# Tuning a minibinder against a Phyllobacteriaceae PAS domain-containing protein

Target, a PAS domain-containing protein (possibly a single domain of it): MRHKHSLELYQYWTSKCAGRPAPSRSDIEPGDIRTLLPSVFICELSDTNQLSFRLAGTGLCNLYGRELKGCQFGELWLDSGIRNANRTGTAVASGATPAVLSLDALSQSGRVLHAEMLMLPVFGPTGEHDRLIGLISVFDPPYWIGHDPIAGLSTTGIRFLDQSREPVFLGNRPEIDLSRKSRDFPHTPVTGTTRKIGHLTVLDGGRLD

Starting minibinder, 67 residues: MTEREKVRRKVGIILFSLYAEYPGKISEEKLNKLLDEIIAKYFEKIENFNADELEDFVEKIFLKYIQ

Co-folded model of the target and the binder:
């Protein structure tokens, strides 16, 4: 996990677990993560195991140029990625296992940005294993965000944040140094112009110009 | 990237998502061995799978392996 916003949400989420594999959604107070909320989303599994957005932050909706509430989770991906994205999101929500995705996002005009998605399980009101809270963090946000909508995501890497698969250890998560396990991006400044195709890098503060 | 590297990335992503779906069924070490076996099997037959066919191929092998 490379983006500071992803680390911030992960640390907050961990603090709310209180010895459980995941917190309840009611344990998450929006005021505690206010600066993250534009990039935050919540998804829930239906009775037919379809994962859909219950909430999507304004920053995430701006990437796609549309409201995402009620959309299926896999709709964020290019067609070839939809099935695996839904499988991964379902595994997080139902299996109580945090995940980080490395992403390329392709705009409708063919531009590329680099991002990561953090997905964290949260329990429903009576302990249901049916939802997640997530965050999309854009590296070196390009100028054209909000003007050239994303057509779809492509997953370029996947990591689960707990190396132990035993159920007993999910509630006693060790401190994790994720910086050495994340795929590194080339450190290339992104100007944000609509005329460039290049690598995106993480900028502190997330400027859009 | 070579075609083999592209297929390895795609298979690896599918395999790790299956690993998460079936917790505690396989160690990470054995998963890495399984990845190598799947790649070898894929290129032995020279199959032109689309994304859904590749998902089915990897899933079938994984489920048999953890049986």
């Amino acid at each position: 996990m490379r983006h500071k916003h992803s680390l911030e949400l992960y640390q907050y989420w961990t603090s709310k677990c209180a010895g459980r594999p995941a917190p309840s959604r009611s344990d998450i107070e929006p005021g505690d993560i206010r600066t993250l909320l534009p990039s935050v989303f919540i998804c829930e599994l239906s009775d037919t195991n379809q994962l859909s957005f219950r909430l999507a932050g304004t920053g995430l909706c701006n990437l796609y140029g549309r409201e995402l509430k009620g959309c299926q989770f896999g709709e964020l991906w290019l067609d070839s990625g939809i099935r695996n994205a839904n499988r991964t999101g379902t595994a997080v929500a139902s299996g109580a296992t945090p995940a980080v995705l490395s992403l390329d996002a392709l705009s409708q005009s063919g531009r590329v940005l680099h991002a990561e998605m953090l997905m964290l399980p949260v329990f429903g009101p009576t302990g249901e294993h049916d939802r997640l809270i997530g965050l999309i963090s854009v590296f070196d946000p390009p100028y054209w965000i909000g003007h050239d909508p994303i057509a779809g995501l492509s997953t370029t890497g996947i990591r689960f944040l707990d190396q132990s698969r035993e159920p007993v250890f999910l509630g006693n998560r060790p401190e994790i140094d994720l910086s050495r396990k994340s795929r590194d991006f080339p450190h290339t400044p992104v100007t944000g112009t609509t005329r460039k195709i290049g690598h995106l890098t993480v900028l502190d503060g997330g400027r859009l110009d | 990237m070579t075609e083999r590297e592209k297929v390895r990335r795609k298979v690896g992503i599918i395999l790790f998502s299956l690993y998460a779906e079936y917790p505690g069924k396989i160690s990470e070490e054995k998963l890495n061995k399984l990845l190598d076996e799947i790649i070898a099997k894929y290129f032995e037959k020279i199959e032109n799978f689309n994304a859904d066919e590749l998902e089915d191929f990897v899933e079938k092998i994984f489920l048999k392996y953890i049986q």

The site combined a helical stretch of the target (Ser80, Arg83, Asn84, Arg87, Thr88, Ala91), strand residues (Thr155 to Ile158, Phe160, Thr201, Leu203) and loop residues (Gly205, Gly206, Asp209). All structures and binding outcomes here were computed, not measured. Each trial mutated the best binder so far, called the baseline, and was judged against it.

## Trial 1: p.Ile13Tyr and p.Glu28Leu

These mutations were predicted to leave the binder less able to bind the target. They put an aromatic ring on helix 1 and removed a charge from helix 2. Neither the start nor the variant could be placed reliably on the target, so contacts offered no explanation.

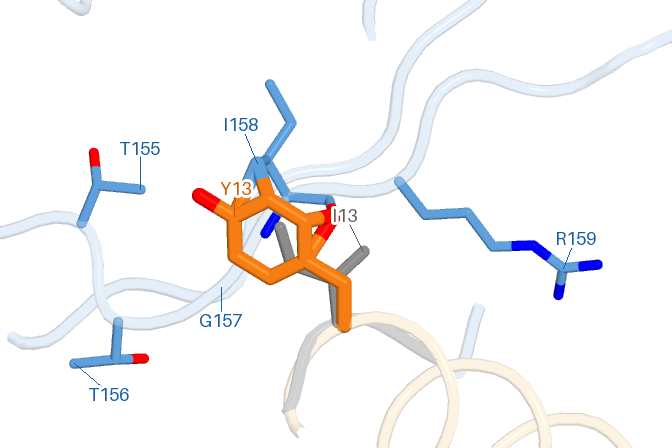
Binder p.Ile13Tyr overlaid near target Thr155 to Arg159, with the old side chain gray, the new one orange and target residues blue. Each close-up shows one of several predicted models, with close polar atoms joined by dashes; the discussion ignores those that don't recur across predictions.

## Trial 2: p.Arg9Ala and p.Leu18Tyr

The computed verdict on this pair was an impaired binder. Helix 1 lost a positive charge and gained a bulky ring, but the binding mode stayed uncertain and the cause unknown.

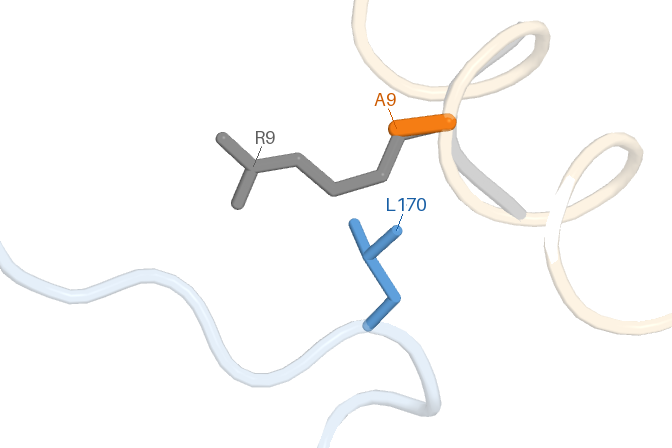
Binder p.Arg9Ala overlaid near target Leu170.

## Trial 3: p.Asp52Tyr and p.Glu55Trp

As far as predicted binding went, these mutations were detrimental. Both replaced acids on helix 3 with aromatics, again without a trustworthy pose to interpret.

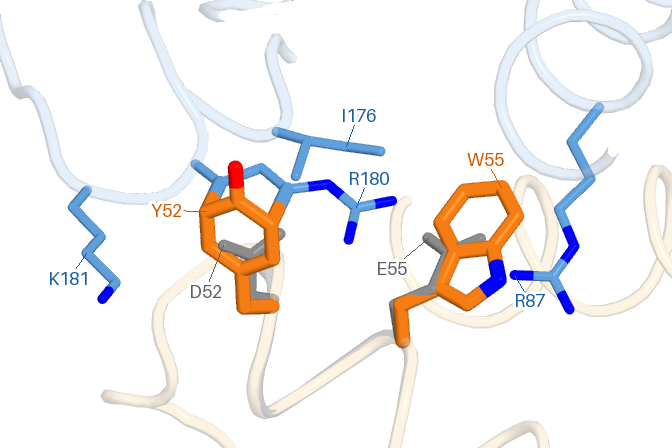
Binder p.Asp52Tyr and p.Glu55Trp overlaid near target Arg87, Ile176, Arg180 and Lys181.

## Trial 4: p.Lys6Leu and p.Glu21Ala

This pair was predicted to leave the binder far better able to bind, and it became the baseline. A well-defined pose appeared, with binder Ala21 against target Arg87, while Leu6, also on binder helix 1, made no consistent contact. Alanine may have fitted neatly beside the arginine's aliphatic stem, and leucine may have helped the fold, but neither was tested alone.

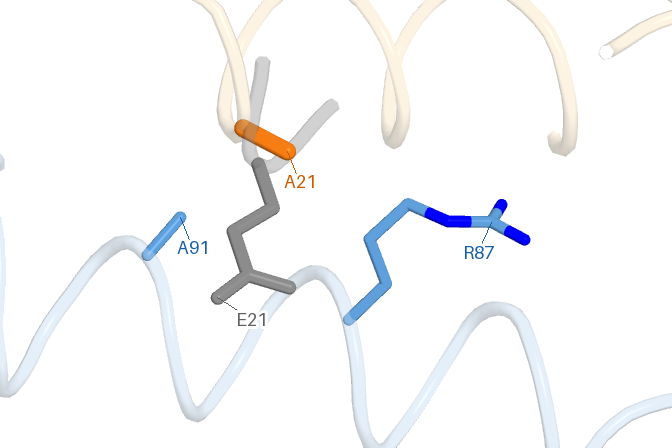
Binder p.Glu21Ala with target Arg87 and Ala91.

## Trial 5: p.Asp56Glu

For this mutation, the modelled verdict was a greatly impaired binder. Asp56, on binder helix 3, had formed a salt bridge with target Arg83, whereas Glu56 found no stable partner. The pose shifted, and binder Asp52 lost its backbone hydrogen bond to that arginine, although binder Ser17 gained a hydrogen bond to target Asn84. With charge unchanged, the extra methylene probably spoiled the geometry.

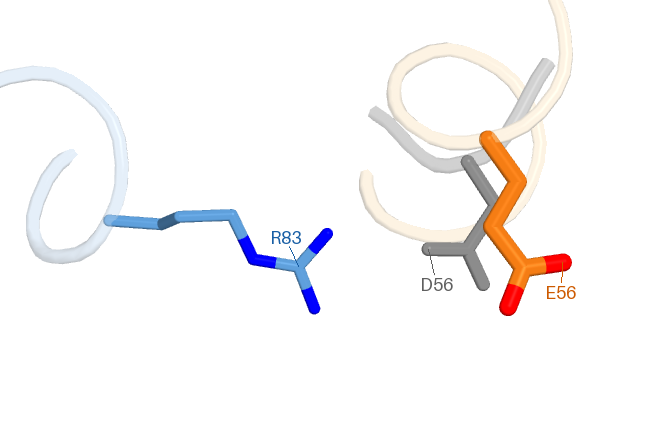
Binder p.Asp56Glu with target Arg83.

## Trial 6: p.Ala20Val and p.Glu55Arg

For predicted binding, this pair was strongly detrimental, and no reliable pose remained. Binder Ala20 had rested on target Phe160, and binder Glu55 had formed salt bridges with target Arg83 and Arg87. Charge reversal plausibly repelled those arginines, though crowding by the branched valine could also have contributed.

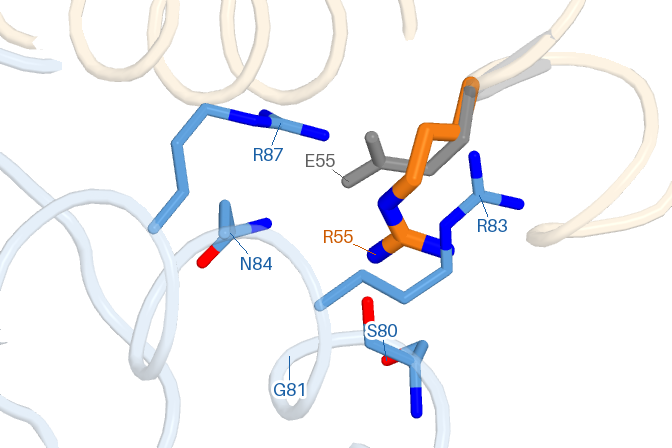
Binder p.Glu55Arg overlaid on the earlier pose near target Ser80, Arg83, Asn84 and Arg87.

## Trial 7: p.Glu28Arg and p.Asp56Phe

This variant was expected to be far less able to bind. It adopted a different pose, in which binder residue 28 left target Pro167 for a salt bridge with target Asp104, packing against Val112, Leu113 and His114, and a hydrogen bond to that histidine. Binder Phe56 had no lasting contact in place of the bridge to target Arg83. The new contacts apparently could not offset that loss.

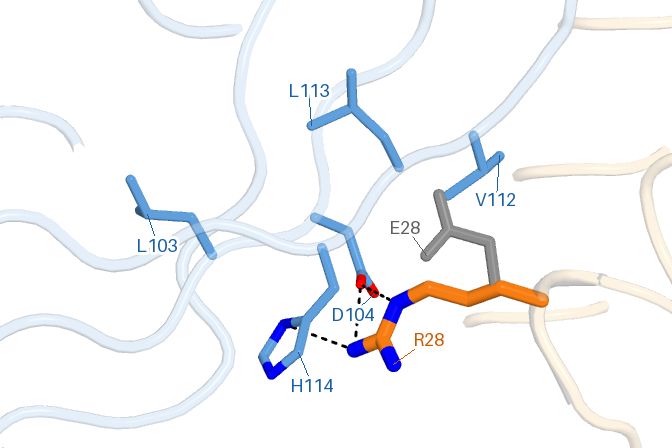
Binder p.Glu28Arg overlaid near target Asp104, Val112, Leu113 and His114.

## Trial 8: p.Glu5Gln and p.Leu18Val

The computed verdict on these helix 1 mutations was a severely impaired binder. Binder position 5 had no regular partner either way. Binder Val18 still touched target Arg87, as leucine had, but the pose shifted: binder Ser17 and Ala21 lost their packing on that arginine, while binder Leu31 met target Pro167. Valine, shorter and less suited to helices, may have disturbed the surface cradling the arginine.

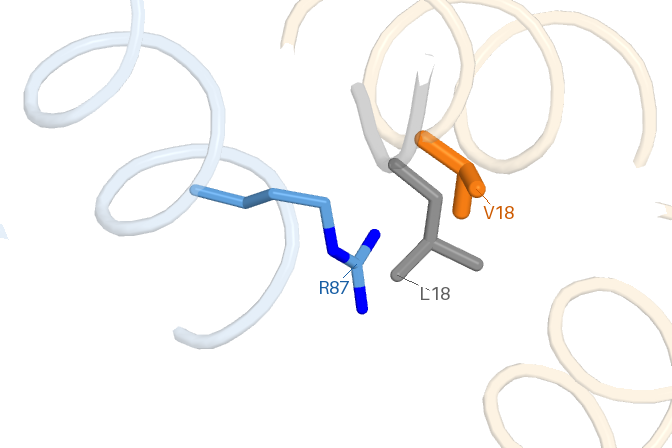
Binder p.Leu18Val with target Arg87.

## Trial 9: p.Phe16Gly and p.Glu28Gln

As far as modelled binding went, this pair was beneficial, and both joined the baseline. Binder Phe16 had leaned on target Phe169, while Gly16 only grazed target Ile158, Phe160 and Leu170. Binder residue 28 moved from target Pro167 to Val168.

In the shifted pose, binder Ile13 and Ser17 traded packing against target Asn84 for hydrogen bonds to it, a backbone bond in Ile13's case, and binder Tyr19 lost contact with target Phe160. Removing the ring may have let helix 1 settle better, but the glutamine's share could not be separated.

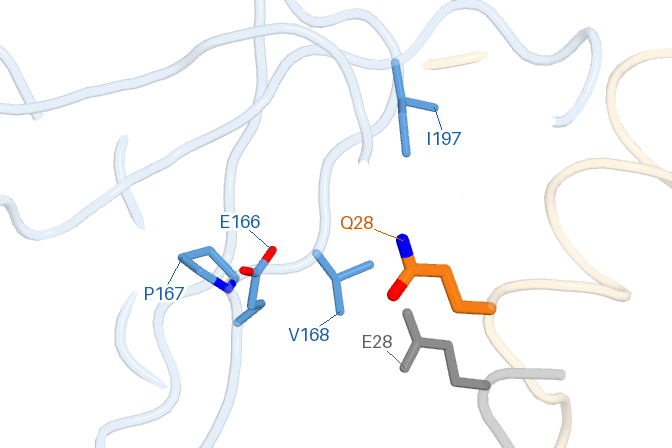
Binder p.Glu28Gln with target Glu166, Pro167, Val168 and Ile197.

## Trial 10: p.Glu55Asp

This mutation was predicted to leave the binder about as able to bind, so the baseline stood. Binder Asp55 kept the packing on target Arg83 and the salt bridge to Arg87, and added a bridge to Arg83. As the pose shifted, binder Asp52 lost its own bridge to Arg83 and binder Tyr19 regained target Phe160. Gains and losses seemed to cancel.

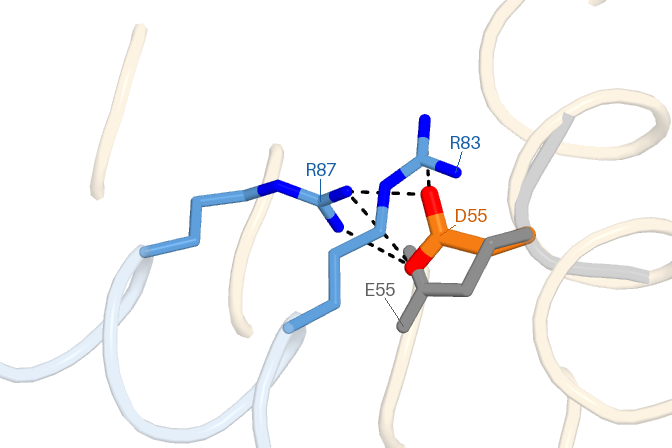
Binder p.Glu55Asp overlaid near target Arg83 and Arg87.

## Trial 11: p.Glu47Lys

The predicted verdict on this charge reversal was an improved binder, and it was carried forward. Position 47, on binder helix 2, had no persistent target contact before or after, although the pose changed. Direct contacts at that position did not explain the gain.

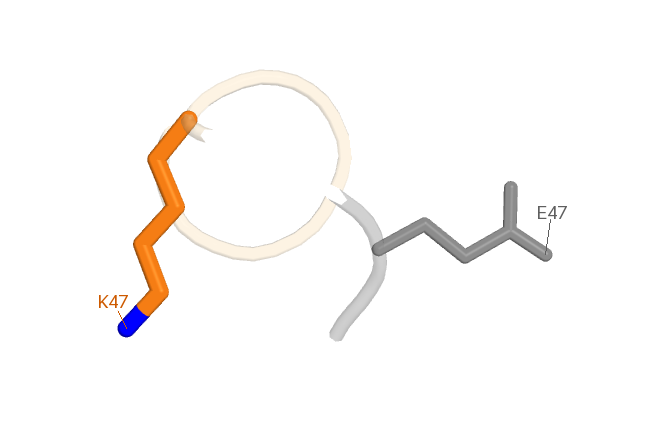
Binder p.Glu47Lys in overlay, with no target residue near enough to draw.

## Trial 12: p.Ile13Asn and p.Ala21Trp

For computed binding, these mutations were highly detrimental, and the pose became uncertain. Binder Ile13 had lain across target Thr155, Thr156 and Gly157, and binder Ala21 against target Arg87. Polar asparagine may have covered the strand poorly, or tryptophan may have been too large for alanine's space.

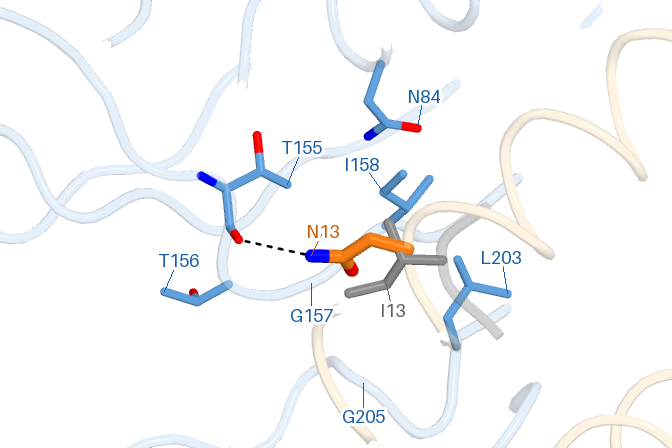
Binder p.Ile13Asn with target Asn84, Thr155 to Ile158, Leu203 and Gly205.

## Trial 13: p.Arg9Ile and p.Ser17Asp

This pair was expected to leave the binder much less able to bind, and gave no dependable pose. Binder Arg9 had contacted target Thr156, and binder Ser17 had hydrogen-bonded to target Asn84 and Arg87. An acid near arginine looks attractive, but aspartate is costlier to bury and lacks serine's hydroxyl donor. That may have mattered, as may the loss of Arg9.

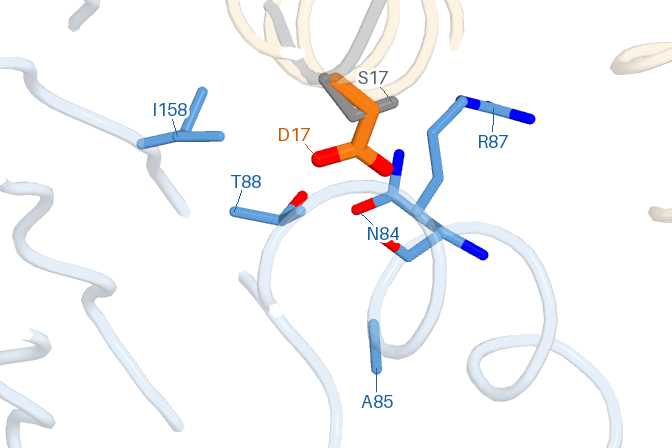
Binder p.Ser17Asp overlaid on the earlier pose near target Asn84, Arg87, Thr88 and Ile158.

## Trial 14: p.Leu18Tyr and p.Glu55Gln

The modelled verdict here was a greatly impaired binder, with no convincing placement. Both original residues had engaged target Arg87, binder Leu18 by packing and Glu55 by a salt bridge. Added bulk, lost charge or both could have been responsible.

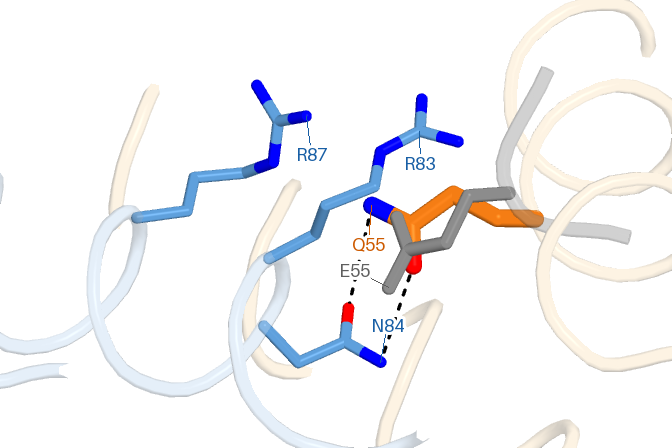
Binder p.Glu55Gln with target Arg83, Asn84 and Arg87.

## Trial 15: p.Leu35Tyr

As far as predicted binding went, this mutation was roughly neutral, and it was not kept. Leu35, on binder helix 2, had lacked a steady partner. In a different pose, Tyr35 packed against target Leu170 and Arg173 and hydrogen-bonded to the Leu170 backbone, with no evident net benefit.

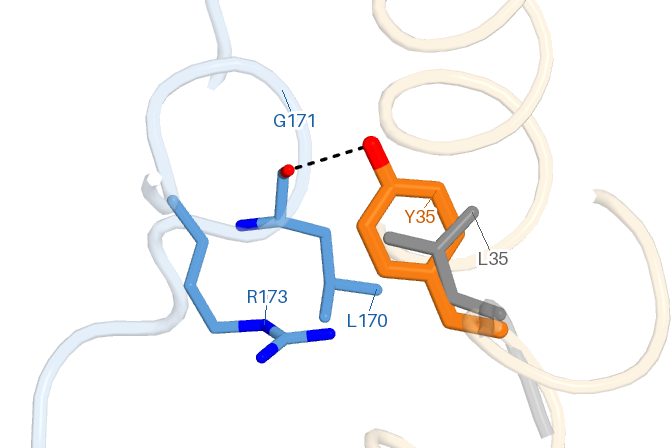
Binder p.Leu35Tyr overlaid near target Leu170, Gly171 and Arg173.

## The best design and what the target wanted

The trial 11 design was best overall, with a confident interface and far better predicted binding than the start. It carried p.Lys6Leu, p.Phe16Gly, p.Glu21Ala, p.Glu28Gln and p.Glu47Lys.

Final sequence: MTERELVRRKVGIILGSLYAAYPGKISQEKLNKLLDEIIAKYFEKIKNFNADELEDFVEKIFLKYIQ

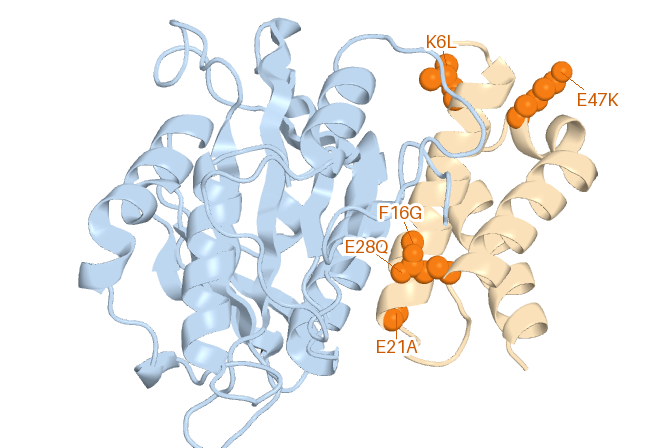
The final complex, with the target pale blue, the binder pale orange and side chains that differ from the start as orange spheres.

The predictions favored an acidic face on binder helix 3, with Asp52, Asp56 and Glu59 pairing with target Arg83, and binder Glu55 with target Arg87. Position 56 preferred aspartate specifically, while position 55 accepted either acid.

On binder helix 1, they favored hydrophobic Ile13 over the target strand, Arg9 against target Thr156, and a small hydroxyl at 17 for target Asn84 and Arg87. Binder Leu18 and Ala21 packed around target Arg87, and binder Tyr19 and Ala20 met target Phe160. Binder Gly16 was favored together with Gln28, which ended up hydrogen-bonded to target Thr201. Binder Lys47 helped without a steady contact.

The predictions argued against removing helix 3 acids, enlarging the alanines at 20 and 21, charging position 17, or replacing Ile13 or Leu18, although all of these warnings came from paired mutations. New contacts outside this core were not enough to improve predicted binding.